# Designing a minibinder against Tlie_1426

A helical phenylalanine, set among tyrosines, aliphatic side chains and acidic residues, marks the site addressed here on the UPF0122 protein Tlie_1426 from Thermovirga. All structures and binding outcomes below come from computation, not measurement.

Target sequence: MNRSDLEERTRVDRLFDVYGALLTEKQRIAFQMHQDEDLSLAESAELLNMTRQGVHDLYNRAKARLVKLENLLGFADIEQRYNDCLVKLMEICKESRVDLPEDLVLEIKKLTGLEIEEEEE

Starting binder sequence: PPPRTPLELIIEPALINLARAFRRALKAAGVDDEGIRRAVRNRKRRAQRWARERGLDVNLEAFEEIVLN

Modelled complex:
Amino acid sequence: MNRSDLEERTRVDRLFDVYGALLTEKQRIAFQMHQDEDLSLAESAELLNMTRQGVHDLYNRAKARLVKLENLLGFADIEQRYNDCLVKLMEICKESRVDLPEDLVLEIKKLTGLEIEEEEE
Amino acid sequence: PPPRTPLELIIEPALINLARAFRRALKAAGVDDEGIRRAVRNRKRRAQRWARERGLDVNLEAFEEIVLN
Repeated sequence: MNRSDLEERTRVDRLFDVYGALLTEKQRIAFQMHQDEDLSLAESAELLNMTRQGVHDLYNRAKARLVKLENLLGFADIEQRYNDCLVKLMEICKESRVDLPEDLVLEIKKLTGLEIEEEEE
Repeated sequence: PPPRTPLELIIEPALINLARAFRRALKAAGVDDEGIRRAVRNRKRRAQRWARERGLDVNLEAFEEIVLN
């Protein structure tokens, strides 16, 4: 497996982590057996009681759906950037030994709707 | 168990807010309610794993209720 194939597999695996719950059950199983179980398409076909071409088609349709969802939503990219920002925040706070002000923490909680104030209705 | 830091108290709502954005985008894209519930449940597991790998003690018990309602 060359570098380009490894990079594509890694990208598709990440898309599965983000969007895999949106695949059909058979697509999800075929994808997991091929990618996560280190099984060939022939081995997956035997376990799914399908033809090799049928498993190949399921896997390709799952892959195509994952790519289409990312083209439409871009959420894997958004998640990566969002998480990278959170990691940078943690690093800055750790290296600078800066405690976040309580007022800022409470304000952030209010913006996300997680803070329940005593006088709420 | 040690008390949660102010950073962890910021990270919890940030993870939930990302999931709310994801749910909203899925609904706009026409994903049915069952698909959205599965995706949100999966997002919770990813958020828990993400935090655990970084030594963060986050409380996501109300995650699904908050995100889905």

That phenylalanine is the target's Phe75. The 69-residue binder lays its first helix across it and the adjoining hydrophobic surface, while its second helix faces the target's Asp17 and Glu79. Each candidate mutates the working design, meaning the best binder so far, and is compared with it.

## 1. Phe22→Ala

Phe22, in the binder's first helix, rests against the target's Val18, Tyr19 and Phe75. With Phe22→Ala, the binder is predicted to end up binding worse, and the mutation is dropped.

No reliable pose emerges. Alanine keeps only a methyl group, which probably leaves this aromatic patch uncovered.

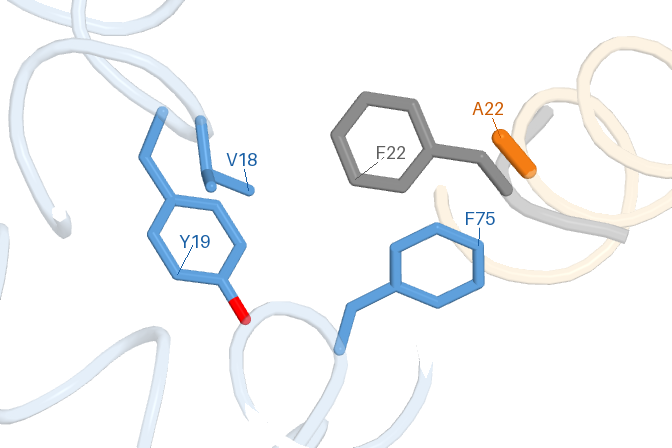
Phe22→Ala overlaid on the earlier pose, with the old side chain gray, the new one orange, and target Val18, Tyr19 and Phe75 blue. The close-ups each come from a single predicted structure, whose polar contacts are dashed; the description keeps to bonds found in a majority of the models.

## 2. Arg46→Asp

From the binder's second helix, Arg46 forms salt bridges with the target's Asp17 and Glu79. The binder with Arg46→Asp is a weaker predicted hit than the working design and is set aside.

Its placement is uncertain, but putting a negative charge between acidic side chains likely turns attraction into repulsion.

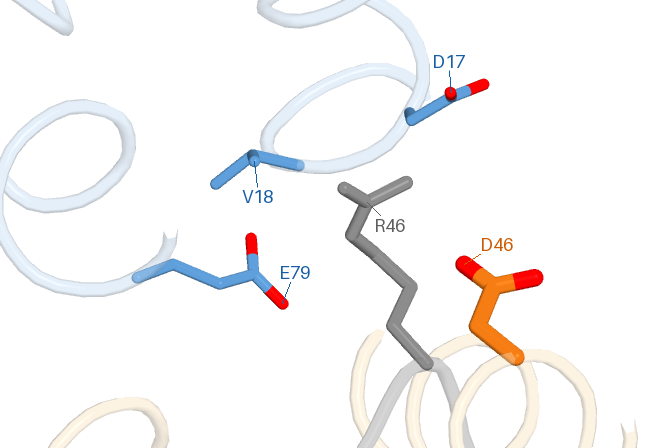
Arg46→Asp with target Asp17, Val18 and Glu79.

## 3. Ala25→Lys

The binder's Ala25, in the first helix, just grazes the target's Leu73. The Ala25→Lys variant is predicted to gain a great deal of affinity and becomes the working design.

Lysine brushes the target's Leu73, Phe75 and Ile78. Its long hydrocarbon stem may cover the edge of this patch while its charge stays solvated, though such light contacts do not explain so large a gain.

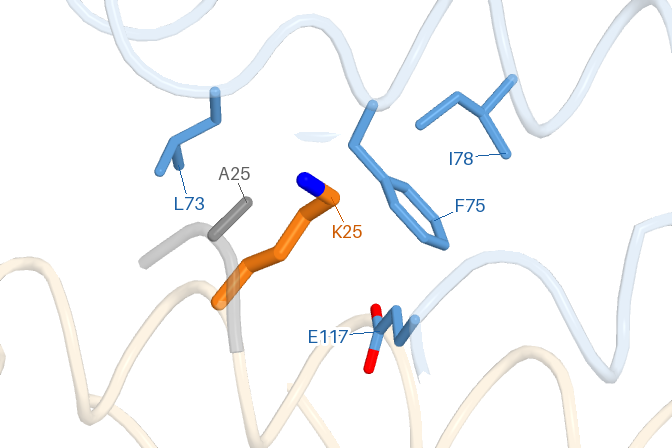
Ala25→Lys with target Leu73, Phe75, Ile78 and Glu117.

## 4. Ile11→His and Phe22→Val

In the binder's first helix, Ile11 meets the target's Leu86, and Phe22 meets its Tyr19 and Phe75. When Ile11→His and Phe22→Val are applied, binding is expected to weaken sharply. Neither is kept.

The model cannot place this candidate with confidence. Histidine brings polarity to a hydrophobic contact and valine lacks the ring's reach, so either or both could be responsible.

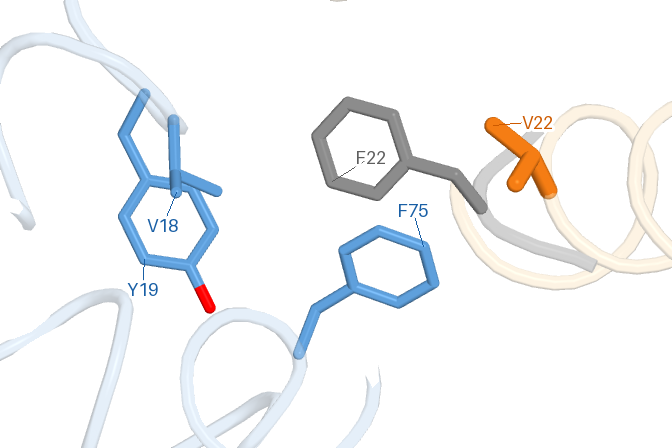
Phe22→Val overlaid on the earlier pose, with target Val18, Tyr19 and Phe75.

## 5. Pro6→Lys and Lys25→Leu

Pro6, early in the binder's first helix, skims the target's Asp99 and Leu100, while Lys25 skims its Leu73, Phe75 and Ile78. Together, Pro6→Lys and Lys25→Leu severely compromise predicted affinity, so the working design stands.

There is no dependable pose to inspect. Losing the recently added lysine is a plausible cause, but replacing a proline at the start of a helix may also matter.

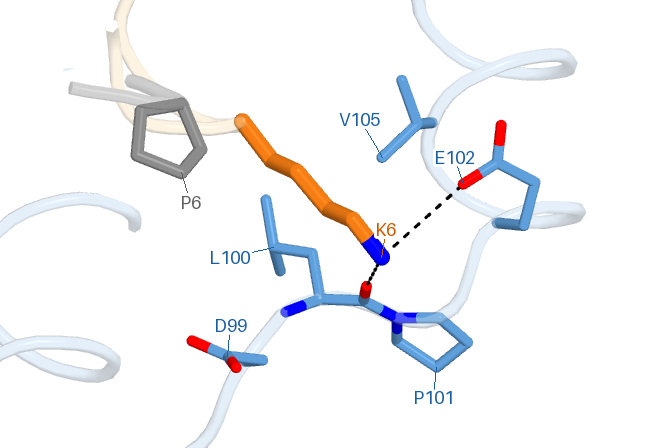
Pro6→Lys with target Asp99, Leu100, Pro101, Glu102 and Val105.

## 6. Asn17→Ser and Leu18→Ser

Midway along the binder's first helix, Asn17 touches the target's Leu114, and Leu18 nestles among its Phe75, Glu79 and Tyr82. Here is what Asn17→Ser and Leu18→Ser do: they greatly lower predicted affinity. Both are discarded.

The bound arrangement is unresolved. Small, polar serine probably cannot fill the leucine's space, and paired serines may also loosen the helix.

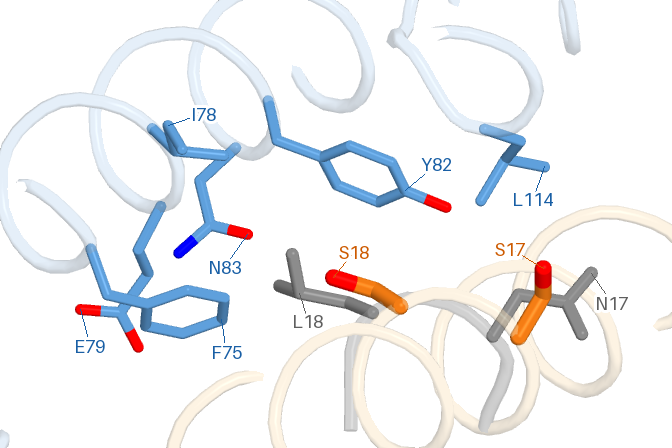
Asn17→Ser and Leu18→Ser overlaid on the earlier pose, with target Phe75, Glu79, Tyr82 and Leu114.

## 7. Arg24→Lys

The binder's Arg24, in the first helix, has no lasting partner on the target. With Arg24→Lys, the binder ends up with about the same predicted affinity, and arginine stays.

Lysine finds no partner either, as is reasonable for a swap that preserves charge outside the interface.

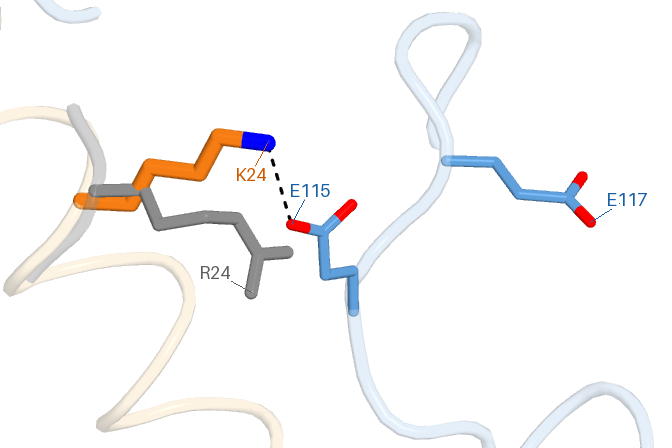
Arg24→Lys with target Glu115 and Glu117.

## 8. Leu18→Met

This candidate changes only the binder's Leu18, which lies against the target's Phe75, Glu79 and Tyr82. The binder with Leu18→Met is a far weaker predicted hit, so leucine remains.

Methionine keeps those neighbors and adds the target's Ile78, while binder Lys25 settles onto target Phe75. The contacts therefore do not explain the loss. Perhaps branched leucine fits more snugly than flexible methionine: touching more residues need not mean fitting better.

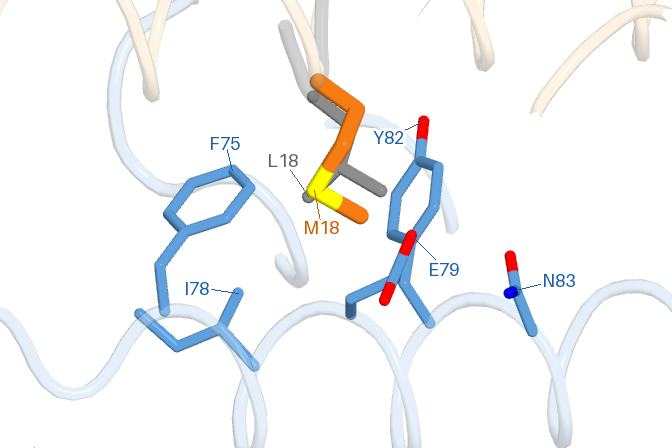
Leu18→Met with target Phe75, Ile78, Glu79 and Tyr82.

## 9. Pro13→Val and Ala21→Leu

In the working design's first helix, Pro13 makes no consistent target contact and Ala21 grazes the target's Phe75. The variant with Pro13→Val and Ala21→Leu is expected to gain affinity, and both are carried forward.

Val13 lies against the target's Lys109, Thr112 and Leu114, and Leu21 brushes its Ile78. Binder Leu7 gains target Cys93 and Leu100, while target Met90 gains binder Ile11 and loses binder Arg54. Removing a proline may let the helix seat more regularly, but neither mutation can be credited alone.

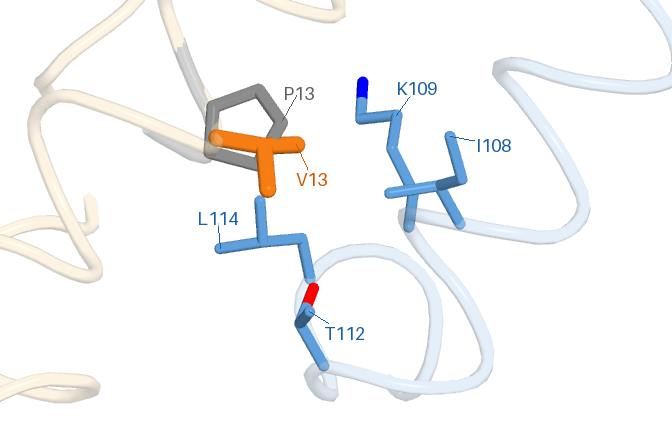
Pro13→Val, with the earlier binder overlaid on the new pose, beside target Ile108, Lys109, Thr112 and Leu114.

## 10. Lys27→Arg

Lys27, late in the binder's first helix, does not steadily touch the target. The Lys27→Arg mutation leaves predicted affinity about level and is not adopted.

Arginine also stays free, which probably accounts for the tie. Elsewhere, binder Lys25 gains packing against target Leu73, and binder Arg46 loses its salt bridge to target Asp17.

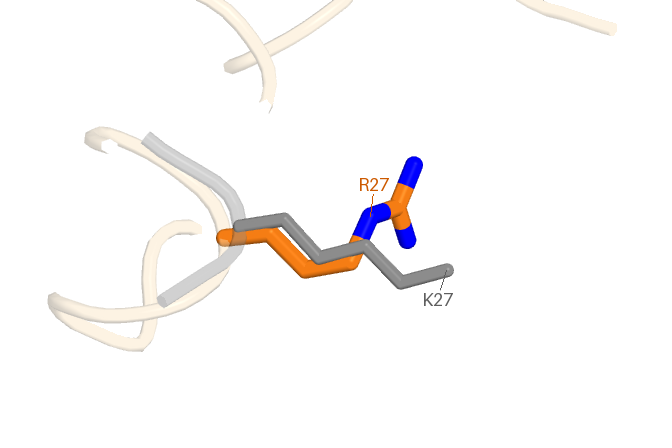
Lys27→Arg, with no target residue near enough to draw.

## 11. Val13→Leu

The binder's Val13 contacts the target's Lys109, Thr112 and Leu114. Here is what Val13→Leu does: it keeps predicted affinity roughly unchanged, so valine stays.

Leucine retains only the target's Leu114, suggesting that the exact packing here contributes little.

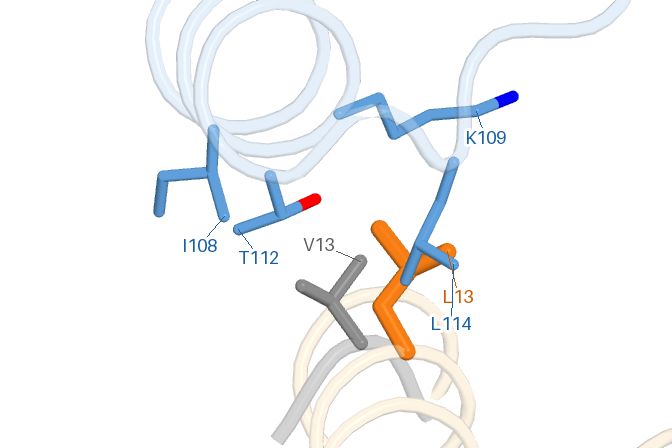
Val13→Leu with target Ile108, Lys109, Thr112 and Leu114.

## 12. Leu18→Val and Leu56→Trp

The binder's Leu18 sits against target Phe75, Glu79 and Tyr82, and its loop residue Leu56 against target Met90. With Leu18→Val and Leu56→Trp, the binder is predicted to end up binding worse, and the pair is dropped.

Valine loses the target's Glu79, while tryptophan adds its Val87. Binder Leu7 parts from target Leu89, binder Val13 from target Lys109, and the backbone of binder Ala14 loses its hydrogen bond to target Tyr82. The shorter valine, the bulkier tryptophan or both may shift the first helix.

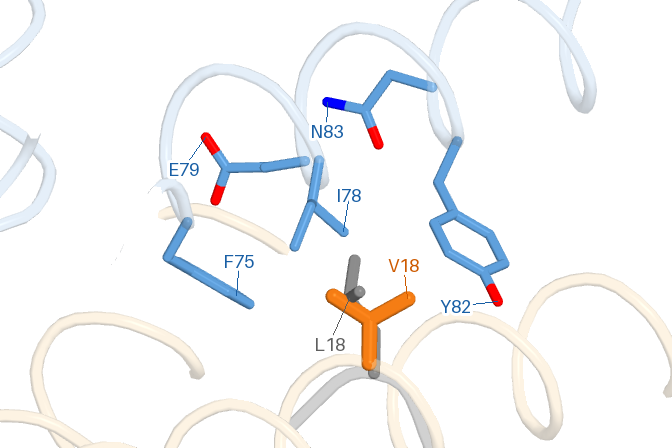
Leu18→Val with target Phe75, Ile78, Glu79 and Tyr82.

## 13. Arg43→Gln

Arg43, in the binder's second helix, forms a salt bridge with the target's Glu79. The Arg43→Gln variant is predicted to gain affinity and becomes the working design.

Glutamine hydrogen-bonds to that glutamate and leans on the target's Phe75. Binder Lys25 and Ala29 also close onto target Leu73 and Leu72, respectively. A shorter, neutral side chain may fit better beside the ring, with binder Arg46 already supplying positive charge nearby.

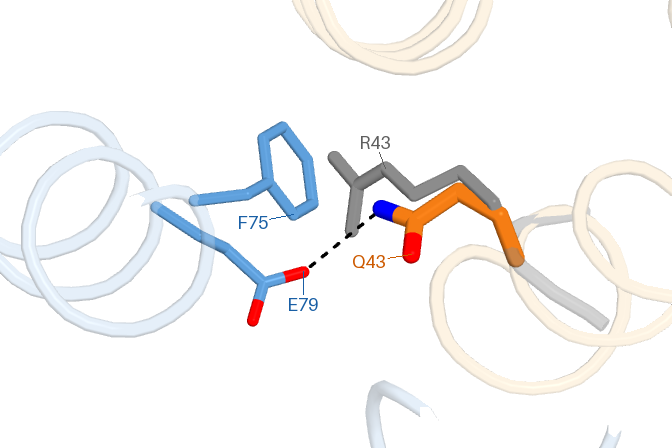
Arg43→Gln with target Phe75 and Glu79.

## 14. Arg49→His

Further along the binder's second helix, Arg49 pairs with the target's Asp17. When Arg49→His is applied, predicted binding persists about unchanged, and arginine is retained.

Histidine makes no lasting contact. The salt bridge seems dispensable, perhaps because binder Arg46 engages the same aspartate.

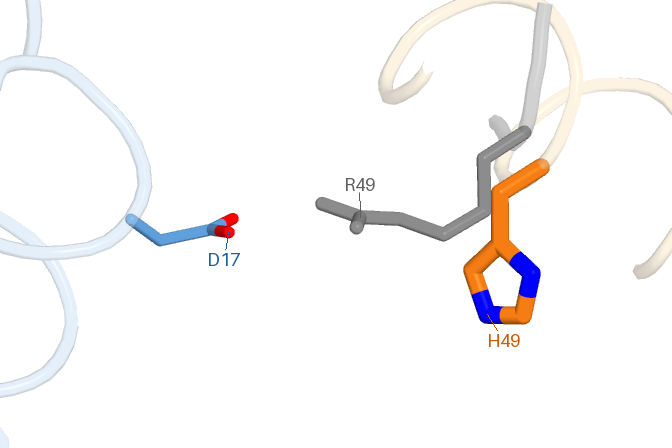
Arg49→His with target Asp17.

## 15. Leu21→Val

The binder's Leu21 only skims the target's Ile78. The Leu21→Val mutation spares predicted affinity without improving it, so leucine stays.

Valine falls short of any steady contact, implying that the light touch is worth little.

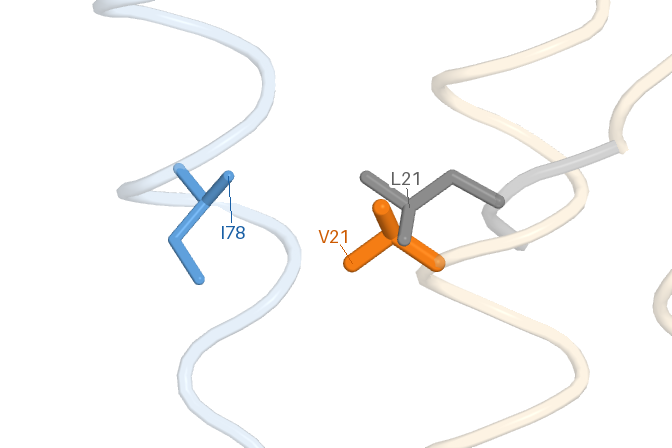
Leu21→Val with target Ile78.

## 16. Phe22→Ile and Arg49→Lys

Binder Phe22 rests on target Tyr19 and Phe75, and binder Arg49 bridges to target Asp17. Here is what Phe22→Ile and Arg49→Lys do: they lower predicted affinity steeply. Neither is kept.

Isoleucine loses the target's Tyr19, and Lys49 has no steady partner. Binder Leu18 leaves target Phe75, binder Ala29 leaves target Leu72, and binder Lys25 loses a hydrogen bond to the backbone of target Leu73. Instead, binder Lys25 and Leu26 meet target Phe75, and binder Asn42 bonds to the backbone of target Val18. Since histidine is tolerated at position 49, the missing ring is the likelier cause, though this candidate does not isolate it.

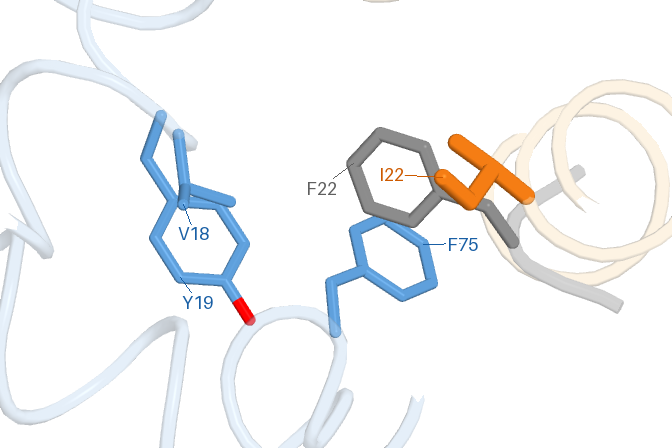
Phe22→Ile with target Val18, Tyr19 and Phe75.

## 17. Ile10→Val

In the working design, first-helix Ile10 lightly touches the target's Leu89 and Leu100. With Ile10→Val, the binder is expected to bind about as well as before, and isoleucine remains.

Valine sits against the target's Leu100 and Val105, so either branched side chain appears adequate.

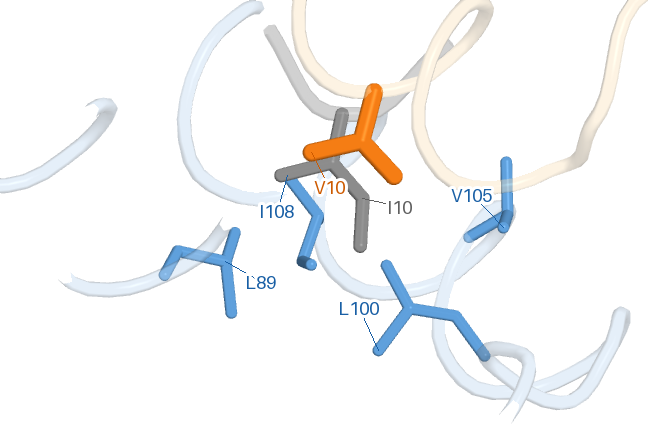
Ile10→Val with target Leu89, Leu100, Val105 and Ile108.

## 18. Val13→Arg

The binder's Val13 no longer holds a steady target contact in the working design. The binder with Val13→Arg is a comparable predicted hit and is not adopted.

Arginine is likewise unengaged. Tolerance of valine, leucine and arginine suggests that this position needs no particular side-chain contact.

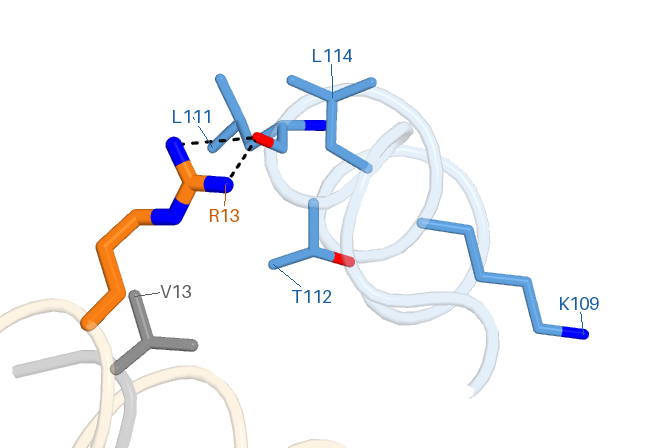
Val13→Arg with target Lys109, Leu111, Thr112 and Leu114.

## 19. Leu9→Arg

Leu9, in the binder's first helix, grazes the target's Val105 and Lys109. The Leu9→Arg variant is predicted to keep roughly the affinity of the working design, which stands.

Arginine just reaches the target's Glu120, probably exchanging one marginal interaction for another.

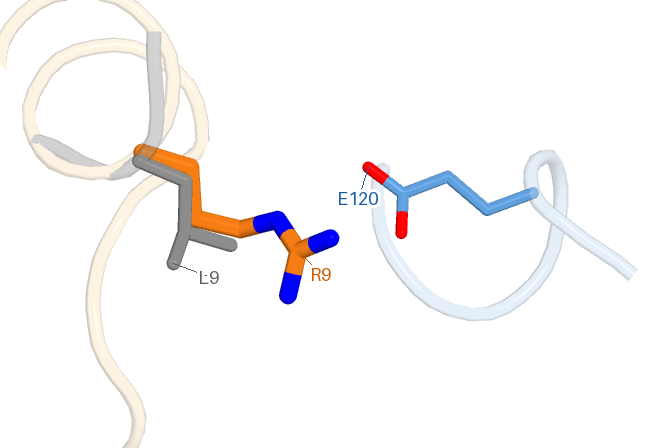
Leu9→Arg, with the earlier binder overlaid on the new pose, beside target Glu120.

## What the target wants from a binder

The best design overall carries Pro13→Val, Ala21→Leu, Ala25→Lys and Arg43→Gln. It is predicted to bind far better than the starting design, and its interface is modelled with confidence.

Final binder sequence: PPPRTPLELIIEVALINLARLFRRKLKAAGVDDEGIRRAVRNQKRRAQRWARERGLDVNLEAFEEIVLN

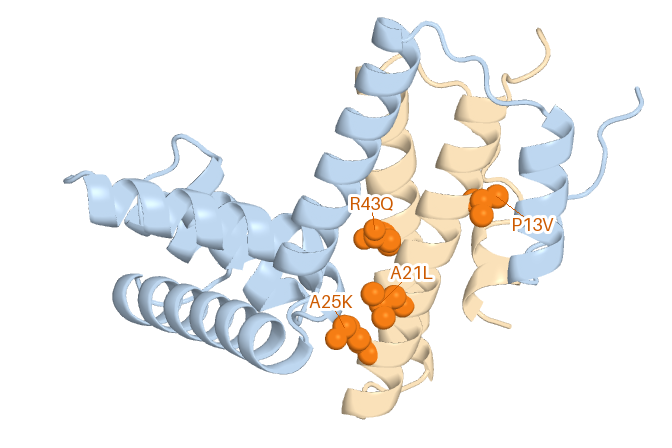
The whole final complex, with the target pale blue, the binder pale orange and side chains that differ from the start as orange spheres.

The predictions favor a closely fitted hydrophobic center around the target's Phe75: leucine at binder position 18, also meeting target Glu79 and Tyr82, and phenylalanine at 22, also meeting target Tyr19. Every candidate that replaces either fares worse, even when methionine for leucine is the only change.

Around that center, they favor lysine at binder position 25, which in the final model hydrogen-bonds to the backbone of target Leu73, glutamine at 43 beside target Phe75 and Glu79, and arginine at 46 between target Asp17 and Glu79. Valine at 13 and leucine at 21 help as a pair, although each tolerates substitution. The binder's Leu7, Ile11, Trp50 and Leu56 extend the hydrophobic cover around target Met90, but none is tested alone.

The substitutions tried singly at binder positions 9, 10, 24, 27 and 49 make little predicted difference. What the predictions discourage is shrinking or reshaping the side chains at 18 and 22, placing an acid at 46, and assuming that an added contact makes up for a poorer fit.